Scientist: The target is a Methanocella cation transport ATPase containing a heavy-metal-associated domain: MEAKEQKKVVLMLENLSCPDCAMKIGAALKHSKGVFDAEVLYTTSKVRVVYDPKLTKAENFVKIIEDIGYGVKEIKHLS

The starting minibinder is: SNPPDEIRKIVKKYIKKASKGLLKEKEIKEFADEVEKVLKKNPKVPKEDIRLSKKANKKALKMAKSPEEAKRGLRILERDHIKILQEN

Modelled complex:
């Protein structure tokens, strides 16, 4: 098993409009390059992403979210 | 009982109510209040998260147009609140 470097980030969004909209954001992030996992909490408008820093960066997740139609208020790097 | 189990019990109660028809505004407020009380038992849950949760609970249930949509909303809310409690 080859060890992979993982980073974690939390993106704080502007208000999400509905629970299904949160799921759409999660799916888009999960399918993007370098993402191991993405979880969207509708209730707190928080997105948690686990990713490979060799393949992607947090700014790419912001762009994906903004392209869907939501603003990103804050980025907190966990690792 | 522990806070995640309290959330599951609250959600189960309101899923039963939603199966009988759309939740009325009073029932939606009661659900949000019950969840808020559980979140407040954990002092590590940020106050802002509790405030956002209360708004989200009301918004999701008020917009539901069918019993099935209301129940799906309740299950998403259940998942989220359990994660909030376990991550803090």
């Amino acid at each position: 098993m080859e060890a992979k470097e993982q980073k974690k980030v939390v993106l704080m969004l502007e208000n999400l409009s509905c629970p299904d909209c949160a799921m759409k954001i999660g799916a888009a992030l999960k399918h993007s390059k370098g993402v191991f996992d993405a979880e969207v909490l509708y209730t707190t408008s928080k997105v948690r992403v686990v990713y490979d820093p060799k393949l992607t960066k947090a700014e790419n997740f912001v762009k994906i979210i903004e392209d869907i139609g939501y603003g990103v208020k804050e980025i907190k790097h966990l690792s | 009982s522990n806070p995640p189990d309290e959330i599951r019990k609250i959600v189960k109660k309101y899923i039963k109510k939603a199966s009988k028809g759309l939740l009325k505004e009073k029932e939606i407020k009661e659900f949000a209040d019950e969840v808020e009380k559980v979140l407040k038992k954990n002092p590590k849950v940020p106050k802002e998260d509790i405030r956002l949760s209360k708004k989200a609970n009301k918004k999701a249930l008020k917009m539901a147009k069918s019993p099935e949509e209301a129940k799906r909303g309740l299950r998403i809310l259940e998942r989220d609140h359990i994660k909030i409690l376990q991550e803090n």

Colleague: All structures and outcomes here are computed predictions of the interface, not measurements.

Scientist: What does L77F/D80E do, in the binder's fourth helix?

Colleague: It is predicted to diminish binding sharply. Leu77 lies against the target's Tyr42, and Asp80 hydrogen-bonds to the backbone of the target's Tyr42 and Thr43. Larger side chains may crowd this loop, but the variant cannot be placed reliably.

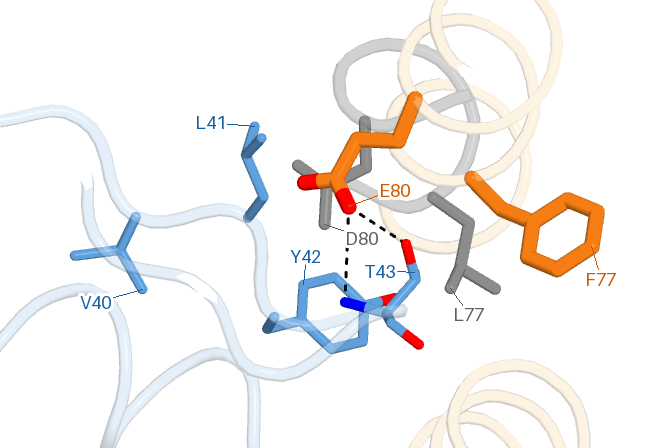
D80E and L77F near the target's Val40 to Thr43, with old side chains gray, new ones orange and target residues blue. Throughout, dashed lines are the polar contacts of just the one model drawn; the discussion ignores those that don't recur across predictions.

Scientist: And I76F/D80E?

Colleague: It is a poorer predicted binder. Ile76, also in helix four, rests on the target's Pro19, where a rigid ring might fit badly. The docking is again uncertain, and either change could be responsible.

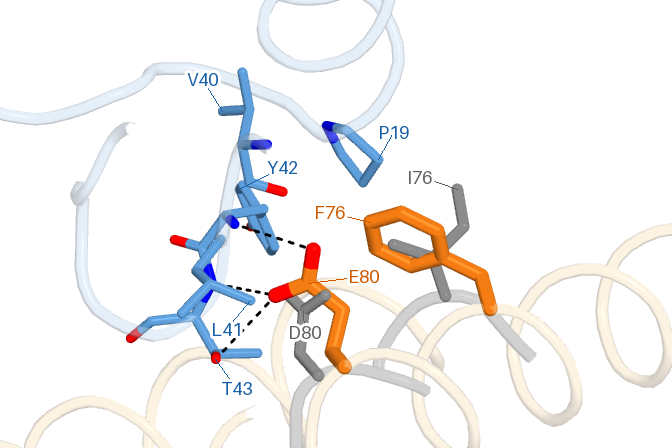
D80E and I76F with the target's Pro19, Tyr42 and Thr43.

Scientist: What about L52K/A56Q, in helix three?

Colleague: The modelled interface improves, and this becomes the working design. Lys52 keeps leucine's contact with the target's Thr44 and hydrogen-bonds to its backbone, despite the target's Lys73 nearby. Gln56 retains alanine's packing on the target's Tyr42 and Thr43, adding hydrogen bonds to the Leu16 and Tyr42 backbone. Long polar side chains seem to suit these exposed loop backbones.

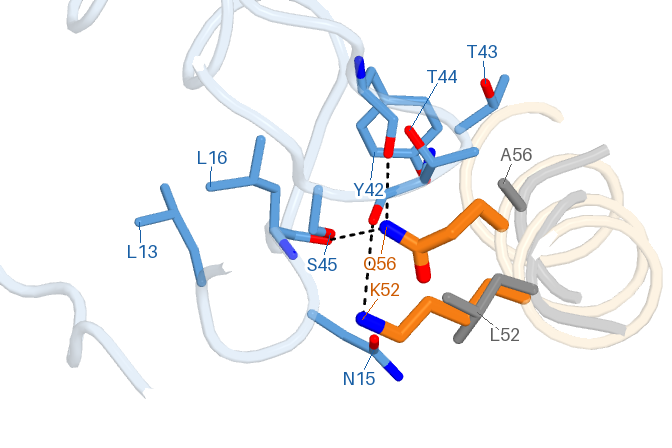
A56Q and L52K with the target's Leu16 and Tyr42 to Ser45.

Scientist: How does R72Y/D80Y/H81Q fare?

Colleague: It is predicted to be severely damaging, with no dependable binding arrangement. These helix-four changes remove Arg72's salt bridge to the target's Asp20, replace the compact hydrogen-bonding Asp80 with a bulky ring, and alter His81, which touches the target's Thr43. Their effects cannot be separated.

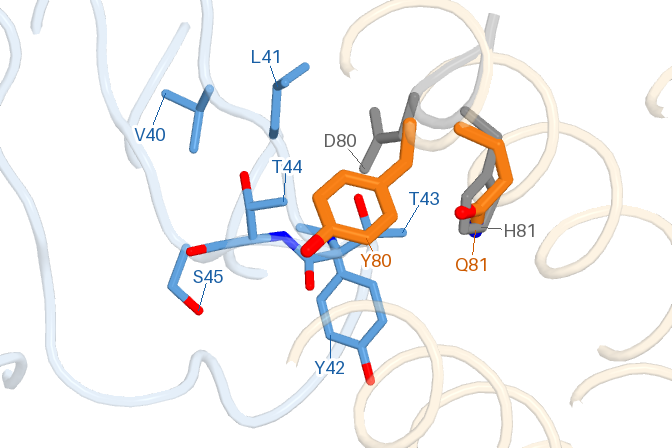
D80Y and H81Q near the target's Val40 to Ser45, with the variant laid onto the earlier design's pose.

Scientist: And Q56L/K83V?

Colleague: It is predicted to bind far more weakly, and its placement is unresolved. Leucine lacks Gln56's hydrogen-bonding amide, while valine cannot form Lys83's salt bridge from helix four to the target's Glu39. Both losses plausibly matter.

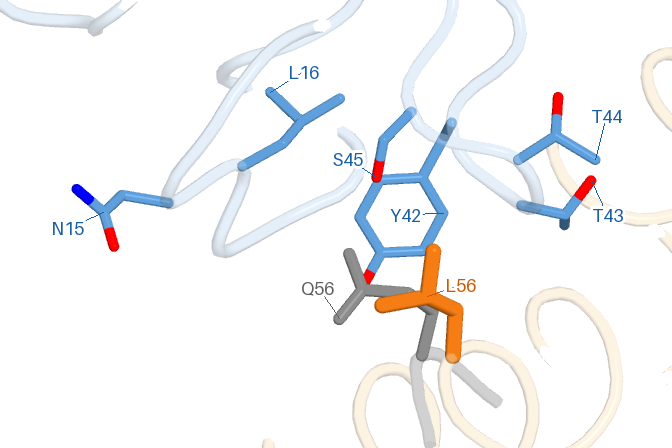
Q56L with the target's Asn15, Leu16 and Tyr42.

Scientist: What happens with M63K/H81I/I84L?

Colleague: The modelled interface deteriorates. In helix three, Lys63 trades methionine's packing on the target's Ser17 and Cys18 for a hydrogen bond to the Ser17 backbone. Ile81 only grazes the target's Thr43, while Leu84 preserves contact with its Thr44. The lost packing may outweigh the polar gains.

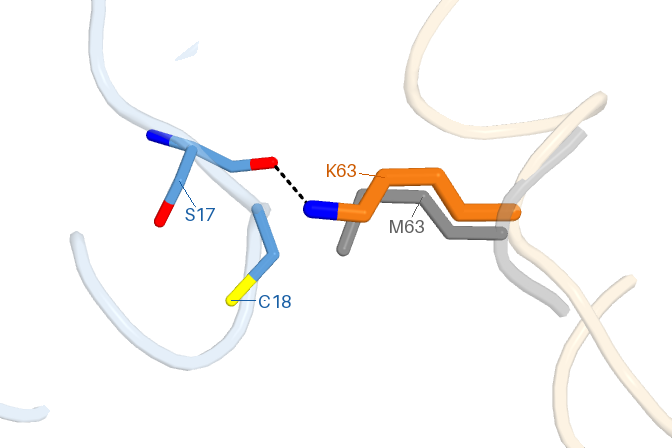
M63K with the target's Ser17 and Cys18.

Scientist: And I76H/R79V/K83M, all in helix four?

Colleague: That is a much poorer predicted binder, without a trustworthy pose. Valine cannot make Arg79's hydrogen bond to the target's Val40 backbone, methionine lacks the charge to pair with its Glu39, and histidine brings polarity beside its Pro19. Any of these could contribute.

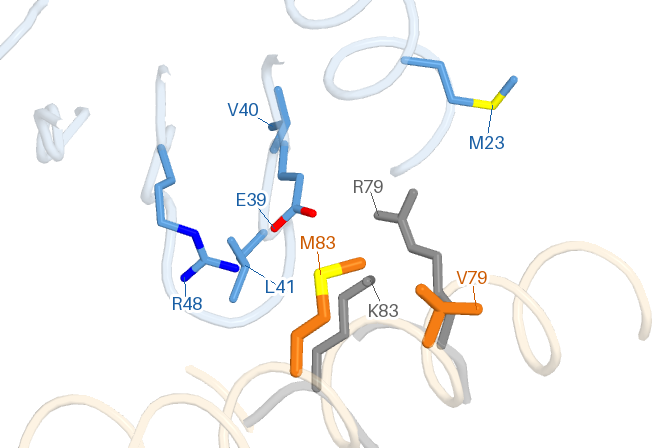
K83M and R79V with the target's Met23, Glu39 and Val40.

Scientist: What does G73Y do alone?

Colleague: It is predicted to boost binding, and joins the working design. This helix-four glycine hardly reaches the target's Pro19. Tyrosine lays its ring against that proline and hydrogen-bonds to the target's Asp20, apparently filling unused space. The gain comes even though the binder's Arg79 loses its hydrogen bond and its Glu69 now sits near the like-charged Asp20.

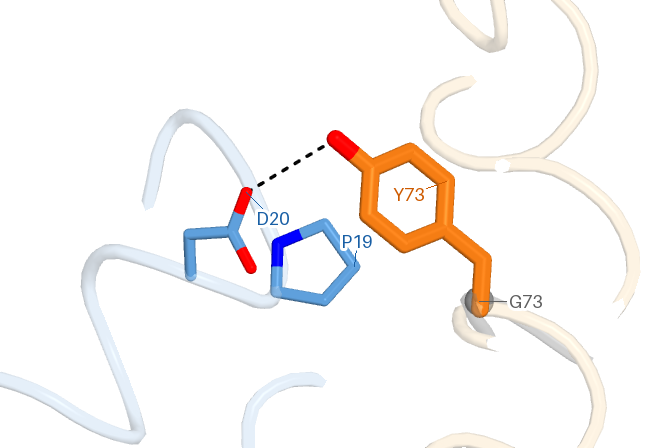
G73Y with the target's Pro19 and Asp20.

Scientist: How about N57E/H81N/E87Q?

Colleague: It is predicted to be advantageous, so all three carry forward. Glu87, in helix four, forms a salt bridge with the target's Arg48 but sits near its negative Glu39. Neutral Gln87 hydrogen-bonds to both, plausibly relieving repulsion. Glu57 and Asn81 only brush the target's Thr43, though no change is tested alone.

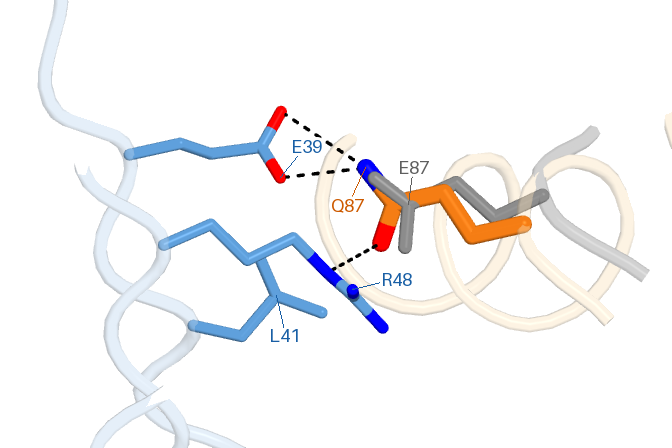
E87Q with the target's Glu39, Leu41 and Arg48.

Scientist: And S53A/Q56A/Q87E?

Colleague: It is predicted to bind more weakly. Ala53, in helix three, sits closer to the target's Thr43 than serine does. However, Ala56 loses the hydrogen bond to the target's Leu16, and Glu87 restores the like-charge pairing with its Glu39. That supports the value of the glutamines without separating them.

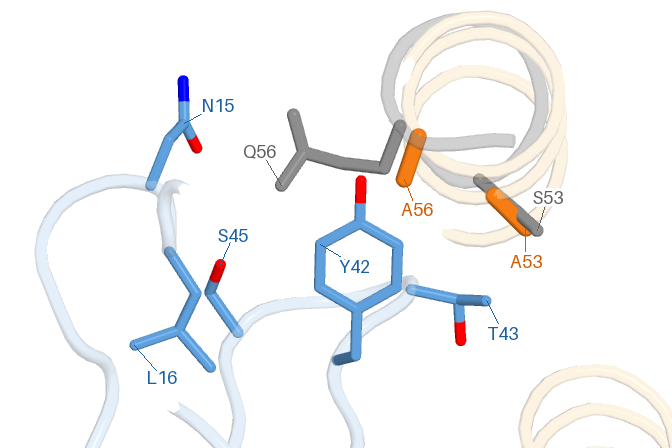
Q56A and S53A with the target's Leu16, Tyr42 and Thr43.

Scientist: What comes of S53N/R72Y/I84V?

Colleague: The modelled interface deteriorates greatly. Asn53 gains a hydrogen bond to the target's Thr43, but the binder's Asp80 loses one to it. Tyr72 offers the target's Asp20 a hydrogen bond in place of a salt bridge, and the shorter Val84 scarcely reaches its Thr44. Lost charge pairing and looser packing are likely costs.

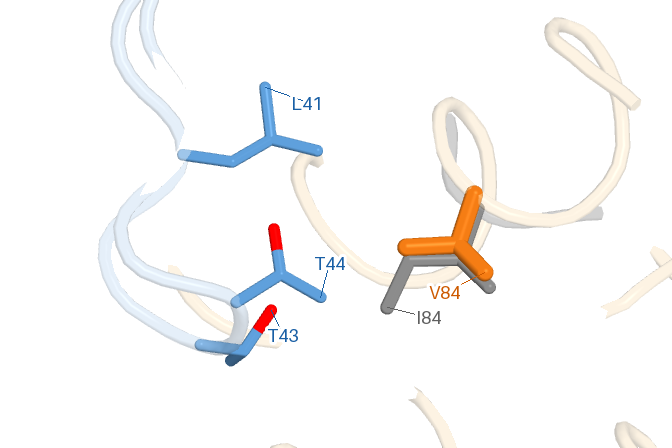
I84V with the target's Leu41, Thr43 and Thr44.

Scientist: And E57D/D80E?

Colleague: It is predicted to diminish binding. Position 57 stays peripheral, and Glu80 keeps aspartate's hydrogen bonds to the target's Tyr42 and Thr43, but the binder's Gln87 loses contact with the target's Arg48. Perhaps the longer side chain shifts the helix; the local contacts don't explain the decline.

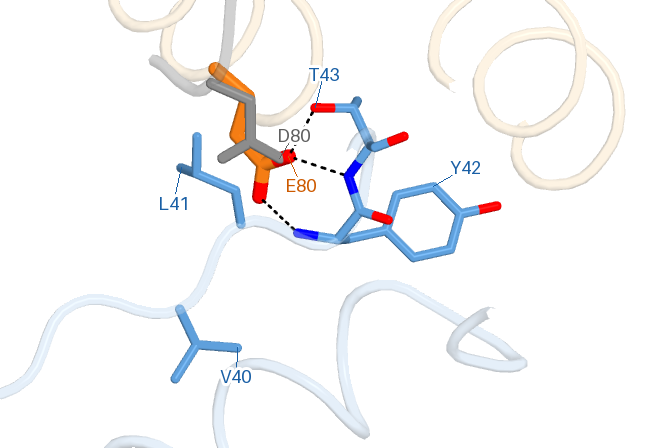
D80E with the target's Val40 to Thr43.

Scientist: How does K52R/E69T/I84K compare?

Colleague: It is a poorer predicted binder. Arg52 hydrogen-bonds to the target's Thr44 backbone but lies near its positive Lys73. Thr69 removes a like charge beside the target's Asp20. Lys84 swaps packing on the target's Thr44 for a hydrogen bond to Thr43, and the binder's Gln87 loses its partners, which may be the main cost.

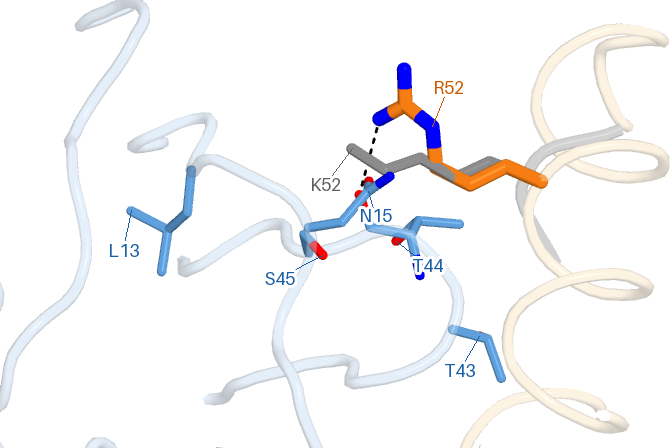
K52R with the target's Asn15 and Thr43 to Ser45.

Scientist: What about D49S, in helix three?

Colleague: It is predicted to be damaging. Asp49 sits against the target's Thr44 and forms a salt bridge with its Lys46. Short, neutral serine makes only glancing contact with either, so charge and reach appear useful here.

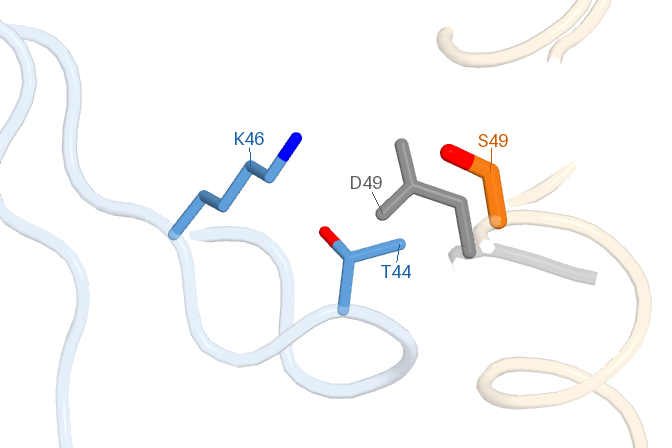
D49S with the target's Thr44 and Lys46.

Scientist: And K52P/R72N/I84K?

Colleague: It is predicted to bind much more weakly, with no convincing docked structure. Proline may distort helix three, asparagine cannot supply Arg72's salt bridge, and lysine replaces the hydrophobic Ile84 beside the target's Thr44. The blame cannot be apportioned.

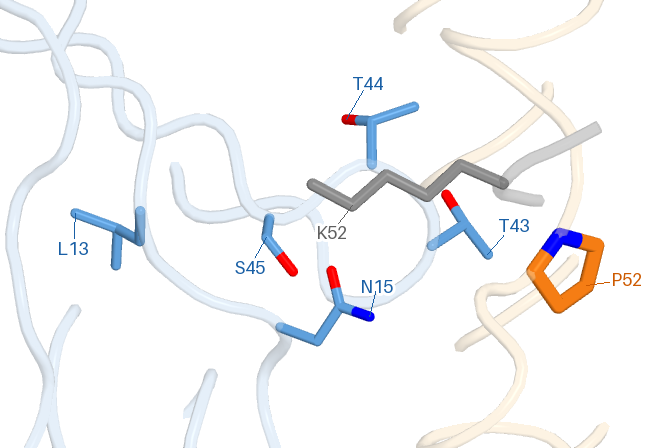
K52P near the target's Thr43 to Ser45, with the variant laid onto the earlier design's pose.

Scientist: What does Q56Y do?

Colleague: It is predicted to diminish binding greatly. Tyrosine still contacts the target's Tyr42 and Thr43 but loses glutamine's hydrogen bond to the Leu16 backbone, and the binder's Lys59 leaves the target's Ser17. Together with the alanine and leucine variants, this suggests the site prefers a flexible amide.

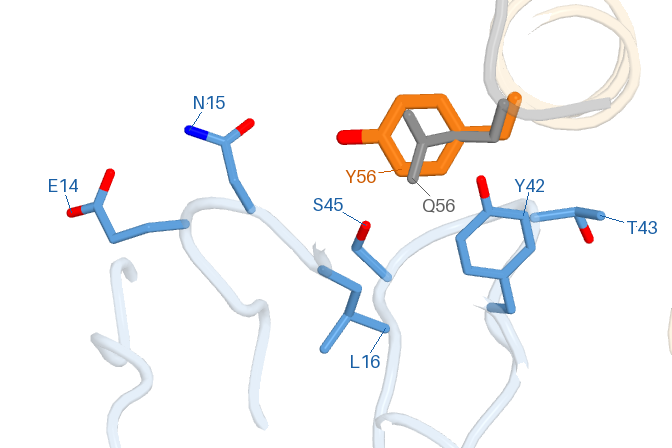
Q56Y with the target's Leu16, Tyr42 and Thr43.

Scientist: Which design is best overall?

Colleague: The one carrying L52K/A56Q/N57E/G73Y/H81N/E87Q, a far better predicted binder than the start, with a confidently modelled interface: SNPPDEIRKIVKKYIKKASKGLLKEKEIKEFADEVEKVLKKNPKVPKEDIRKSKKQEKKALKMAKSPEEAKRYLRILERDNIKILQQN

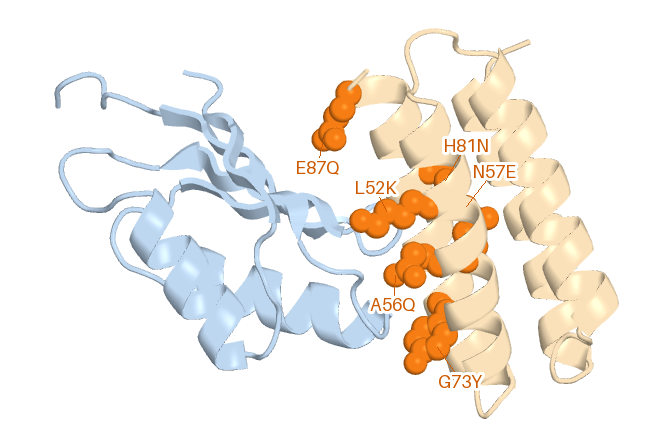
The final complex, with the target pale blue, the binder pale orange and side chains that differ from the start as orange spheres.

Scientist: So what does this target want from a binder?

Colleague: The predictions favor two helices set against its Asn15 to Asp20 and Tyr42 to Thr44 stretches. Single changes give the clearest evidence: an acid at binder position 49 for the target's Lys46, glutamine at 56 for its Leu16 backbone, and tyrosine at 73 for its Pro19 and Asp20.

Combined changes suggest keeping the binder's Asp80 against the Tyr42 loop, Arg72 and Lys83 opposite the target's Asp20 and Glu39, and neutral Gln87 between its Glu39 and Arg48. They also favor Lys52 and hydrophobic packing from the binder's Met63, Ile76, Leu77 and Ile84. The predictions disfavor a bulky ring at 56, longer side chains at 80, proline within helix three, and giving up packing or the salt bridges at 49, 72 and 83 for an extra hydrogen bond.